# An antibody Fv against the helices of a DUF3791 protein

A lysine projects from the first helix of the target, a bacterial DUF3791 domain-containing protein, offering a binder both a charged tip and a hydrocarbon stem. The binder here is an antibody Fv. All structures and binding effects described are computed predictions, not laboratory measurements.

Target sequence: MTDLKKKINYTVVCIAEFADRFDIAVKDAFNYLYKYQGIAFLKEHYDIEHTLSIDDAIDDLIIVCSNNGGYLK

Starting Fv: VH: EVQLVESGGGLVQPGRSLRLSCTASGFDLMTYFMDWVRQAPGKGLEWVAEIFESPEFDHTEYAESVKGRFTISRDDSKSIVYLQMNSLRTEDTALYYCTRETEVEVDKEYIYFMAVWGKGTTVTVSS VL: DIQMTQSPSSVSASVGDRVTITCRASQSVSSDVNWYQQKPGKAPKLLIYKASNLHSGVPSRFSGSGSGTDFTLTISSLQPEDFASYFCQQDKEPPVTFGGGTKVEME

Folding the sequences together gives this model.
């Protein structure tokens, strides 16, 4: 599996788990994470984030999005 | 009810082109890898192409046997995945399936498999 | 490319038989092997993912095992609906590759 496919796959997992955490549709989680720089964060910091538990990664996403104007806590 | 329906197959002469369509329902294409897989008559399965497309990612891959001749694409507003097949050869004769990949976590690893398949559309390349 | 070699290419069996199908990868694929069932005129159906995990809705008479290069699909007691072709597939290294298939047919 290529490095790009690994990053895409990890990002998709994070979107699904984020959606589950907040009980929202996957499409809505994607749009939120895209708008508030969550997906950009995952792309830039993949090397570290994929080694964390998924719950820790979602906690990081909440913080990153909040710092960029997000409203989900 | 997740469903995939392929269309556009037919009988064509070598060197001609066809475009296959895969209409998806019951889900949004945005967060899924979509694939084309083909099966020649009486033969096994051969992966052909994959696509993942979003505002952040633009990813396509092709089997070596079709690279340069086939193009996978999609139109999210119509929920359709396409396979444009140019310069067709007799060895491209097959039943072409559209598939959606699904991921699961096993022991902190993410595993992908082709969980959703269409019924296929037949392409016959013959003089 | 990683070649997946299935054996046997076909097996004749009766209802109630234990059927074993093997797959050998040309290099280590860890546990990244999936198994599919395909009936004539139908699309493949996922049975087993990551060597040994039973997909939702698949009967418990199906099981998988193996790691590295050698993998096995077992049907513990063959049922009439199990007469079909079976394919292994590796997902360790691109491109994704399938075994040549095993046809399980009525004796």
């Amino acid at each position: 599996m290529t490095d790009l496919k690994k990053k895409i796959n990890y990002t998709v997992v994070c979107i699904a788990e984020f959606a589950d955490r907040f009980d929202i549709a996957v499409k809505d989680a994607f749009n939120y994470l895209y708008k508030y720089q969550g997906i950009a964060f995952l792309k830039e910091h993949y090397d570290i984030e994929h080694t964390l538990s998924i719950d820790d990664a979602i906690d990081d996403l909440i913080i990153v999005c909040s710092n960029n104007g997000g409203y989900l806590k | 009810e997740v469903q995939l329906v392929e269309s556009g197959g037919g009988l064509v002469q070598p060197g001609r082109s066809l475009r296959l369509s895969c209409t998806a329902s019951g889900f949004d294409l945005m967060t899924y890898f979509m694939d084309w897989v083909r099966q020649a008559p009486g033969k096994g399965l051969e992966w052909v192409a994959e696509i993942f497309e979003s505002p952040e990612f633009d990813h396509t891959e092709y089997a070596e046997s079709v690279k340069g001749r086939f193009t996978i694409s999609r139109d999210d507003s119509k929920s359709i995945v396409y396979l444009q097949m140019n310069s067709l050869r007799t060895e491209d004769t097959a039943l072409y399936y559209c598939t959606r990949e699904t991921e699961v976590e096993v022991d902190k690893e993410y595993i992908y498999f082709m969980a959703v398949w269409g019924k296929g559309t037949t392409v016959t390349v013959s003089s | 490319d990683i070649q997946m070699t299935q054996s046997p290419s076909s097996v004749s069996a009766s209802v109630g038989d234990r059927v074993t199908i093997t797959c050998r990868a040309s290099q280590s694929v860890s546990s990244d092997v999936n198994w599919y069932q395909q009936k004539p005129g139908k699309a493949p159906k996922l049975l087993i993912y990551k060597a040994s995990n039973l997909h939702s809705g698949v009967p418990s008479r199906f099981s998988g095992s193996g790691s590295g290069t050698d993998f096995t699909l077992t049907i513990s007691s063959l049922q009439p609906e199990d007469f079909a072709s079976y394919f292994c597939q590796q997902d360790k290294e691109p491109p994704v590759t399938f075994g040549g298939g095993t046809k399980v047919e009525m004796e």

Numbering runs sequentially along each chain and follows no antibody scheme. The lysine, target Lys5, initially forms salt bridges with heavy-chain Glu50 and Glu101. Each variant is made from the incumbent, the best design so far, and compared with it.

## CDR-H2 and the target's N-terminal end

The first swap is heavy-chain Ser54Met, in CDR-H2, where the serine rests against target Phe30. In the model, it probably improves binding, and the variant becomes the incumbent. Methionine keeps that contact and also reaches target Thr11 and Ile15. Its long, flexible side chain appears to cover a nonpolar patch that serine is too short to span.

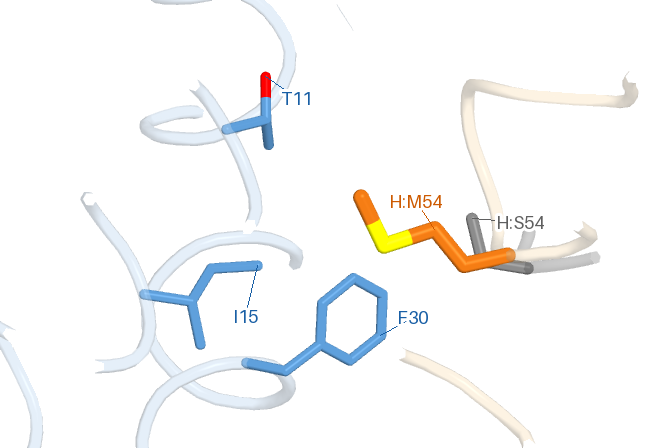
Heavy-chain Ser54Met, with the old side chain in gray, the new one in orange, and target Thr11, Ile15 and Phe30 in blue. The close-ups each come from a single predicted structure, whose polar contacts are dashed; the discussion ignores those that don't recur across predictions.

Heavy-chain Glu50Met comes paired with light-chain Pro94Ala. The CDR-H2 glutamate bridges to target Lys5, while the CDR-L3 proline only grazes target Met1 and Thr2. Incorporating both is predicted to reduce affinity, so the incumbent stays. Methionine finds no steady partner and alanine merely brushes target Thr2, although heavy-chain Phe57 gains target Ile39. The lost charge pair is a plausible cause, but the swaps are not tested separately.

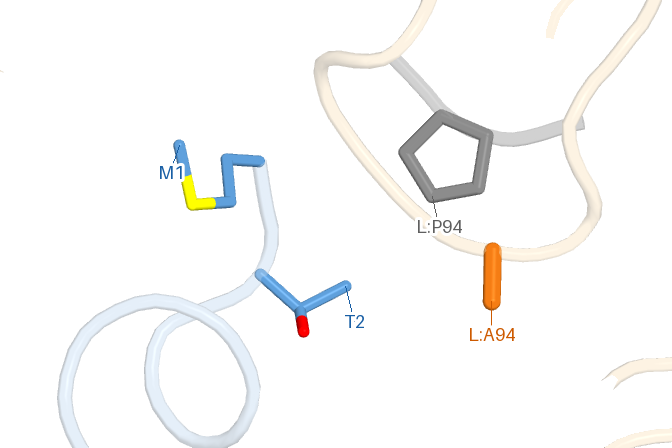
Light-chain Pro94Ala beside target Met1 and Thr2.

In CDR-H3, heavy-chain Tyr112Ser replaces a residue that lies against target Met1, Lys5 and Asn9 and hydrogen-bonds to the asparagine. The swap renders the modelled binder far more potent at binding the target, and it is carried forward. Serine still bonds to target Asn9. Elsewhere, heavy-chain Glu103, Lys108 and Glu109 gain contacts with target Val13, Thr51 and Lys6 respectively, the last a salt bridge. Removing the ring seems to let the whole loop settle against the target.

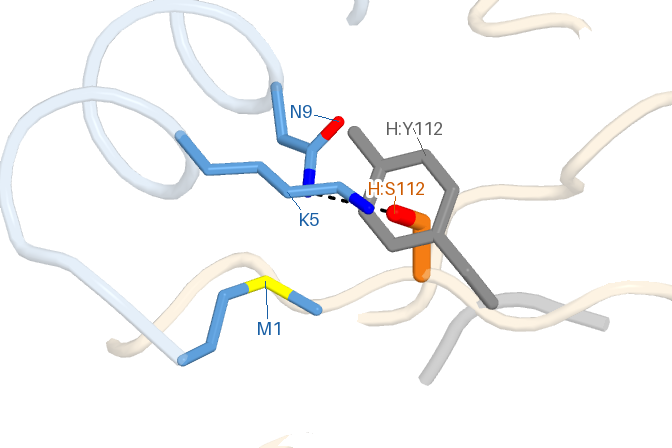
Heavy-chain Tyr112Ser with target Met1, Lys5 and Asn9.

## The aromatic cluster around target Ile8

The next variant combines heavy-chain Phe52Lys and Phe57Trp in CDR-H2. Both phenylalanines touch target Ile8; the former also meets target Val12, and the latter target Thr11 and Lys43. By prediction, the pair probably impairs binding severely, and it is set aside. No reliable bound arrangement emerges, so new contacts cannot be assigned. A charge on a nonpolar surface, an oversized ring, or both could be responsible.

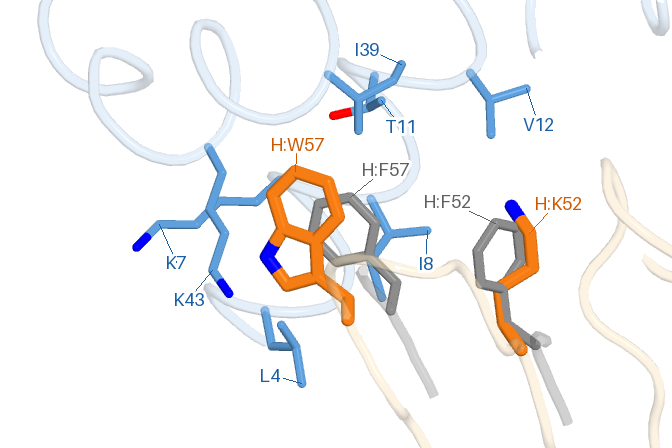
Heavy-chain Phe52Lys and Phe57Trp among target residues including Ile8, Thr11, Val12 and Lys43.

Heavy-chain Phe33Glu and Glu50Tyr exchange the places of a ring and an acid. The CDR-H1 phenylalanine covers target Lys5 and Ile8, and the glutamate pairs with that lysine. Incorporating these swaps is expected to reduce affinity sharply, and neither is kept. The new glutamate bridges to target Lys5, which the tyrosine hardly reaches. Heavy-chain Phe52 shifts from target Val12 toward Leu4 and Lys5, and heavy-chain Pro55 leaves target Phe30 and Tyr34. A relocated salt bridge apparently cannot make up for the disturbed packing.

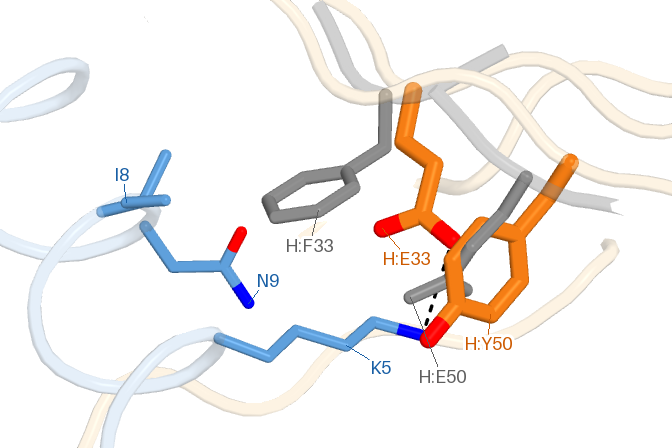
Heavy-chain Phe33Glu and Glu50Tyr around target Lys5, Ile8 and Asn9.

Heavy-chain Phe52Trp enlarges the ring on target Ile8 and Val12, while heavy-chain Ile111Tyr alters a CDR-H3 contact with target Met1. Together they render the binder less potent in computed binding, and the incumbent stands. Both new residues keep the old partners, tyrosine adds target Lys6, and heavy-chain Glu109 bonds to target His50. However, heavy-chain Thr31 loses target Val12, and heavy-chain Glu56 loses target Ile39 and a backbone hydrogen bond to target Lys43. Added bulk at either position may displace these residues.

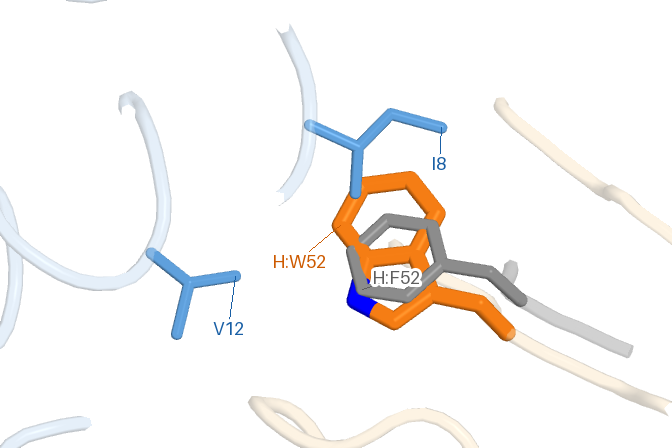
Heavy-chain Phe52Trp against target Ile8 and Val12.

## The target's lysines and the CDR-H3 loop

Light-chain Val96Tyr changes a CDR-L3 residue that has no lasting contact with the target. It probably makes no difference to predicted binding and is not retained. The tyrosine only skims target Lys5, and heavy-chain Asp28 comes to rest on target Lys27. Such glancing contact presumably buries too little surface to matter.

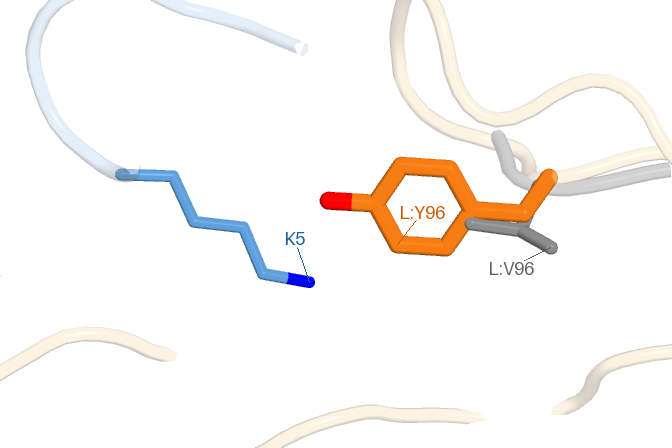
Light-chain Val96Tyr near target Lys5.

Heavy-chain Glu109Asp shortens the CDR-H3 acid that pairs with target Lys6. Incorporating it is not expected to alter affinity appreciably, so glutamate remains. Aspartate preserves the salt bridge and lies against the lysine, suggesting that either length can deliver the charge here.

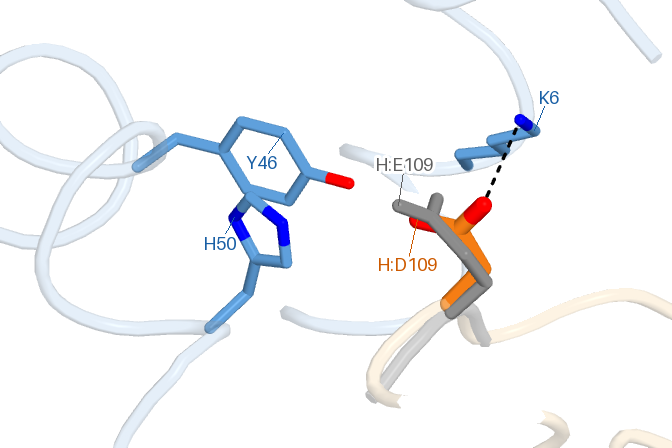
Heavy-chain Glu109Asp with target Lys6, Tyr46 and His50.

Heavy-chain Asp28Tyr and Tyr110Ile come together. The CDR-H1 aspartate bridges to target Lys27; the CDR-H3 tyrosine touches target Asn9, Tyr10 and Val13 and makes a backbone hydrogen bond to the asparagine. The pair leaves the modelled binder neither more nor less potent at binding, and the incumbent holds. Isoleucine preserves those CDR-H3 interactions, while the new tyrosine packs against target Val26 and Lys27, perhaps offsetting the lost salt bridge.

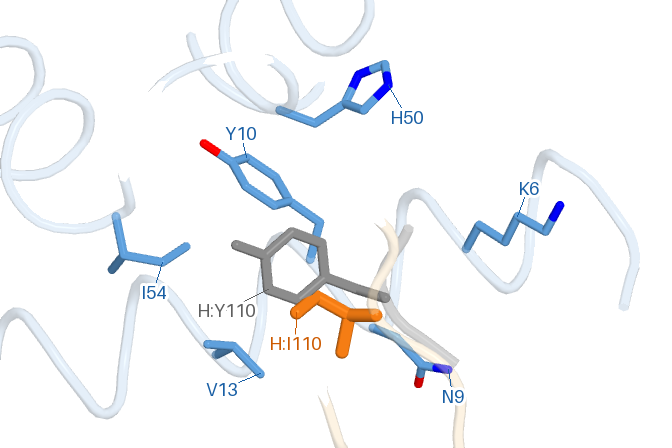
Heavy-chain Tyr110Ile among target residues including Asn9, Tyr10 and Val13.

Heavy-chain Glu101Asp shortens the CDR-H3 acid that pairs with target Lys5. In the model, this probably impairs binding greatly, and it is dropped. Aspartate holds no steady contact, and heavy-chain Glu103, Lys108 and Glu109 lose target Val13, Thr51 and Lys6. New contacts with target Met1 and Thr2 do not compensate. The charge is unchanged, so reach is the likely issue: one methylene less seems to cost the loop an anchor.

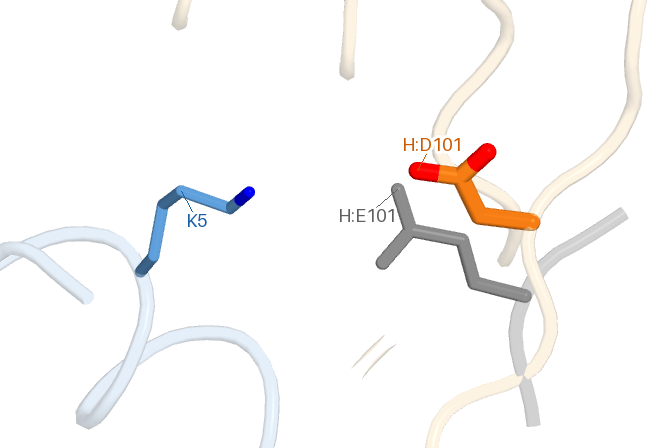
Heavy-chain Glu101Asp and target Lys5.

Heavy-chain Ser112Trp replaces the serine that hydrogen-bonds to target Asn9. Incorporating it is predicted to reduce affinity steeply, so serine stays. Tryptophan lies on target Asn9 and Val12, but heavy-chain Tyr110 loses its packing and backbone bond with that asparagine, and heavy-chain Glu109 parts from target Lys6. Like the original tyrosine, a large ring here appears to keep the loop from seating.

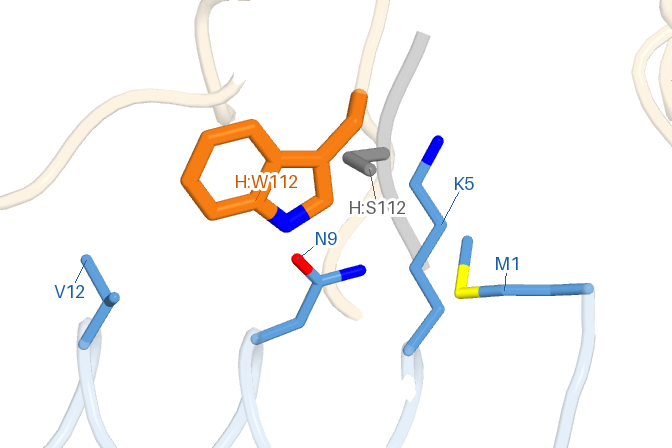
Heavy-chain Ser112Trp with target Met1, Lys5, Asn9 and Val12.

Heavy-chain Ser112Arg changes the same partner of target Asn9, alongside heavy-chain Lys108Thr, where the lysine touches target Thr51. These swaps render the binder far less potent in predicted binding, and both are discarded. Threonine has no stable contact, and arginine meets target Met1. Heavy-chain Glu109 again loses its salt bridge, and heavy-chain Tyr110 its backbone bond. The pattern fits crowding by arginine, although the threonine may contribute.

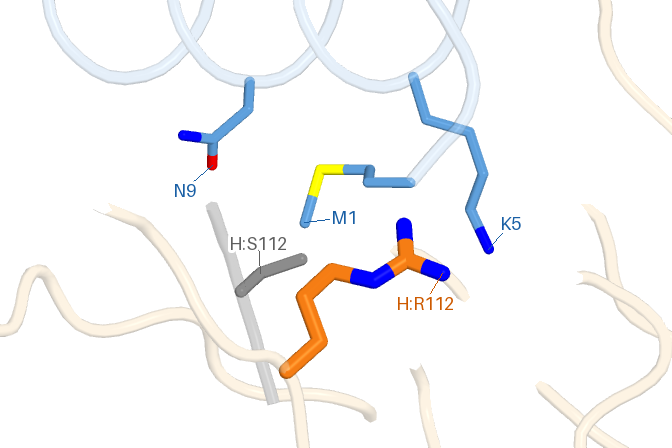
Heavy-chain Ser112Arg beside target Met1, Lys5 and Asn9.

Heavy-chain Tyr110Asn removes the ring from the residue lying along target Asn9, Tyr10 and Val13. It probably makes no difference to computed binding, and tyrosine is retained. The backbone bond and the contacts with target Asn9 and Tyr10 survive, though target Val13 is released and heavy-chain Lys108 leaves target Thr51. Together with the isoleucine variant, this suggests that the backbone matters more here than the side chain.

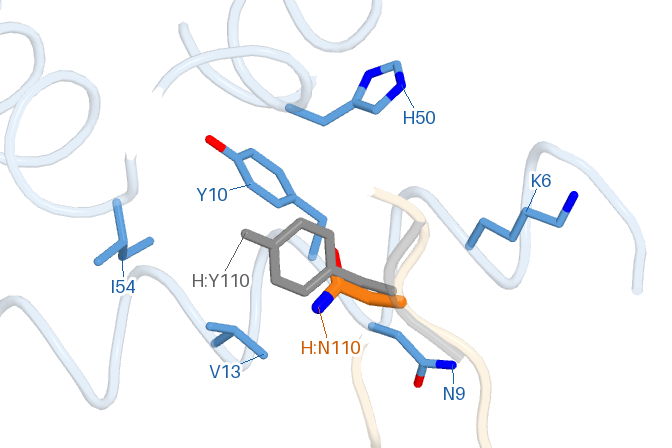
Heavy-chain Tyr110Asn among target residues including Asn9, Tyr10, Val13 and Ile54.

## The surface around target Phe30

Heavy-chain Thr31Phe, in CDR-H1, is joined by heavy-chain His59Ile, in CDR-H2. The threonine touches target Val12, while the histidine scarcely reaches target Leu4 and Ile8. Incorporating both is predicted to boost affinity, and this variant becomes the incumbent. Phenylalanine settles among target Ile15, Val26, Lys27 and Phe30, and isoleucine packs against target Leu4 and Ile8. Each plausibly buries more nonpolar surface, but their contributions cannot be separated.

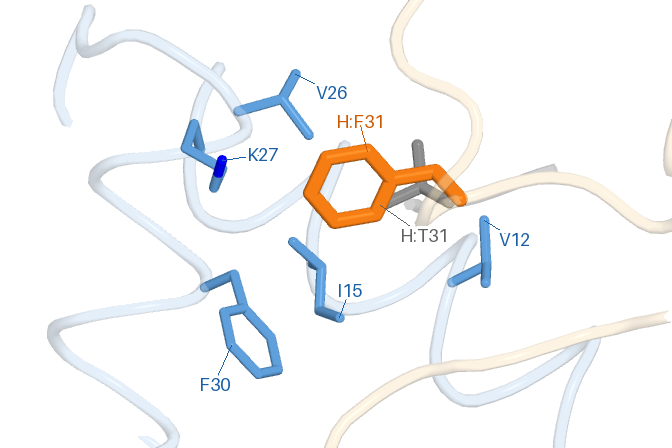
Heavy-chain Thr31Phe with target Val12, Ile15, Val26, Lys27 and Phe30.

Heavy-chain Pro55Leu changes the CDR-H2 residue resting on target Phe30 and Tyr34. It renders the modelled binder neither more nor less potent at binding, so proline stays. Leucine meets the same rings, which seem to accept either aliphatic shape.

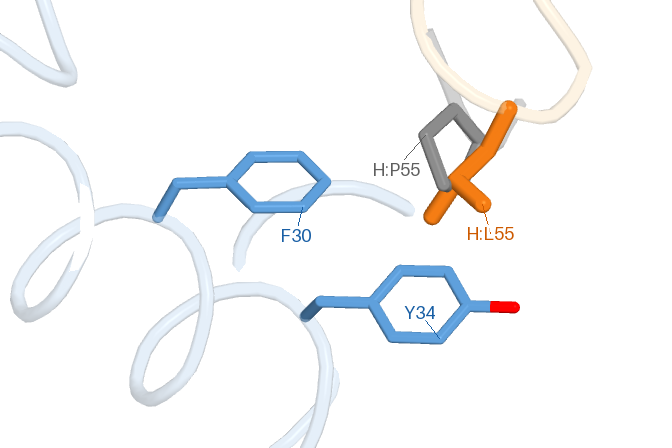
Heavy-chain Pro55Leu against target Phe30 and Tyr34.

## The interface as a whole

The best design overall carries heavy-chain Thr31Phe, Ser54Met, His59Ile and Tyr112Ser. Its interface is modelled with confidence, and it is predicted to bind far better than the starting Fv.

Final Fv: VH: EVQLVESGGGLVQPGRSLRLSCTASGFDLMFYFMDWVRQAPGKGLEWVAEIFEMPEFDITEYAESVKGRFTISRDDSKSIVYLQMNSLRTEDTALYYCTRETEVEVDKEYISFMAVWGKGTTVTVSS VL: DIQMTQSPSSVSASVGDRVTITCRASQSVSSDVNWYQQKPGKAPKLLIYKASNLHSGVPSRFSGSGSGTDFTLTISSLQPEDFASYFCQQDKEPPVTFGGGTKVEME

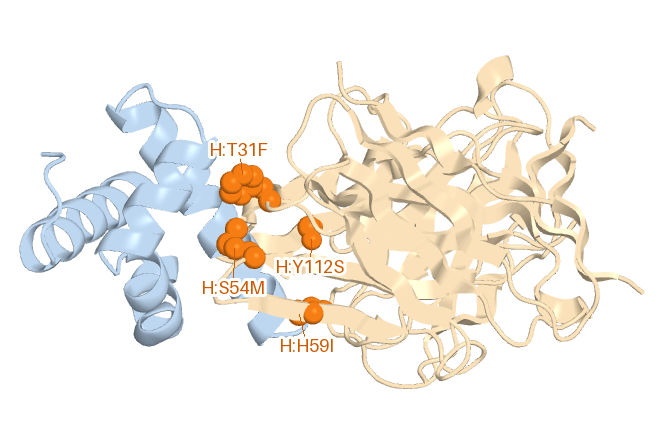
The final complex, with the target in pale blue, the binder in pale orange, and side chains that differ from the start as orange spheres.

The predictions favor acids that reach target Lys5: glutamate at heavy-chain 101 and, on less direct evidence, at heavy-chain 50. For target Lys6, either acid serves at heavy-chain 109. They also favor nonpolar cover from target Leu4 and Ile8 across to Ile15 and Phe30. On the heavy chain, this comes from Met54 and, as judged only from paired swaps, Phe31, Phe33, Phe52, Phe57 and Ile59.

Beside target Asn9, the preference is for a small hydrogen-bonding residue, serine, at heavy-chain 112 and an intact backbone bond from heavy-chain 110. Side chains at heavy-chain 55 and 110 and light-chain 96 have some latitude. The predictions argue against bulk at heavy-chain 112, a shorter acid at heavy-chain 101 and, more tentatively, charges or larger rings in the aromatic cluster around target Ile8.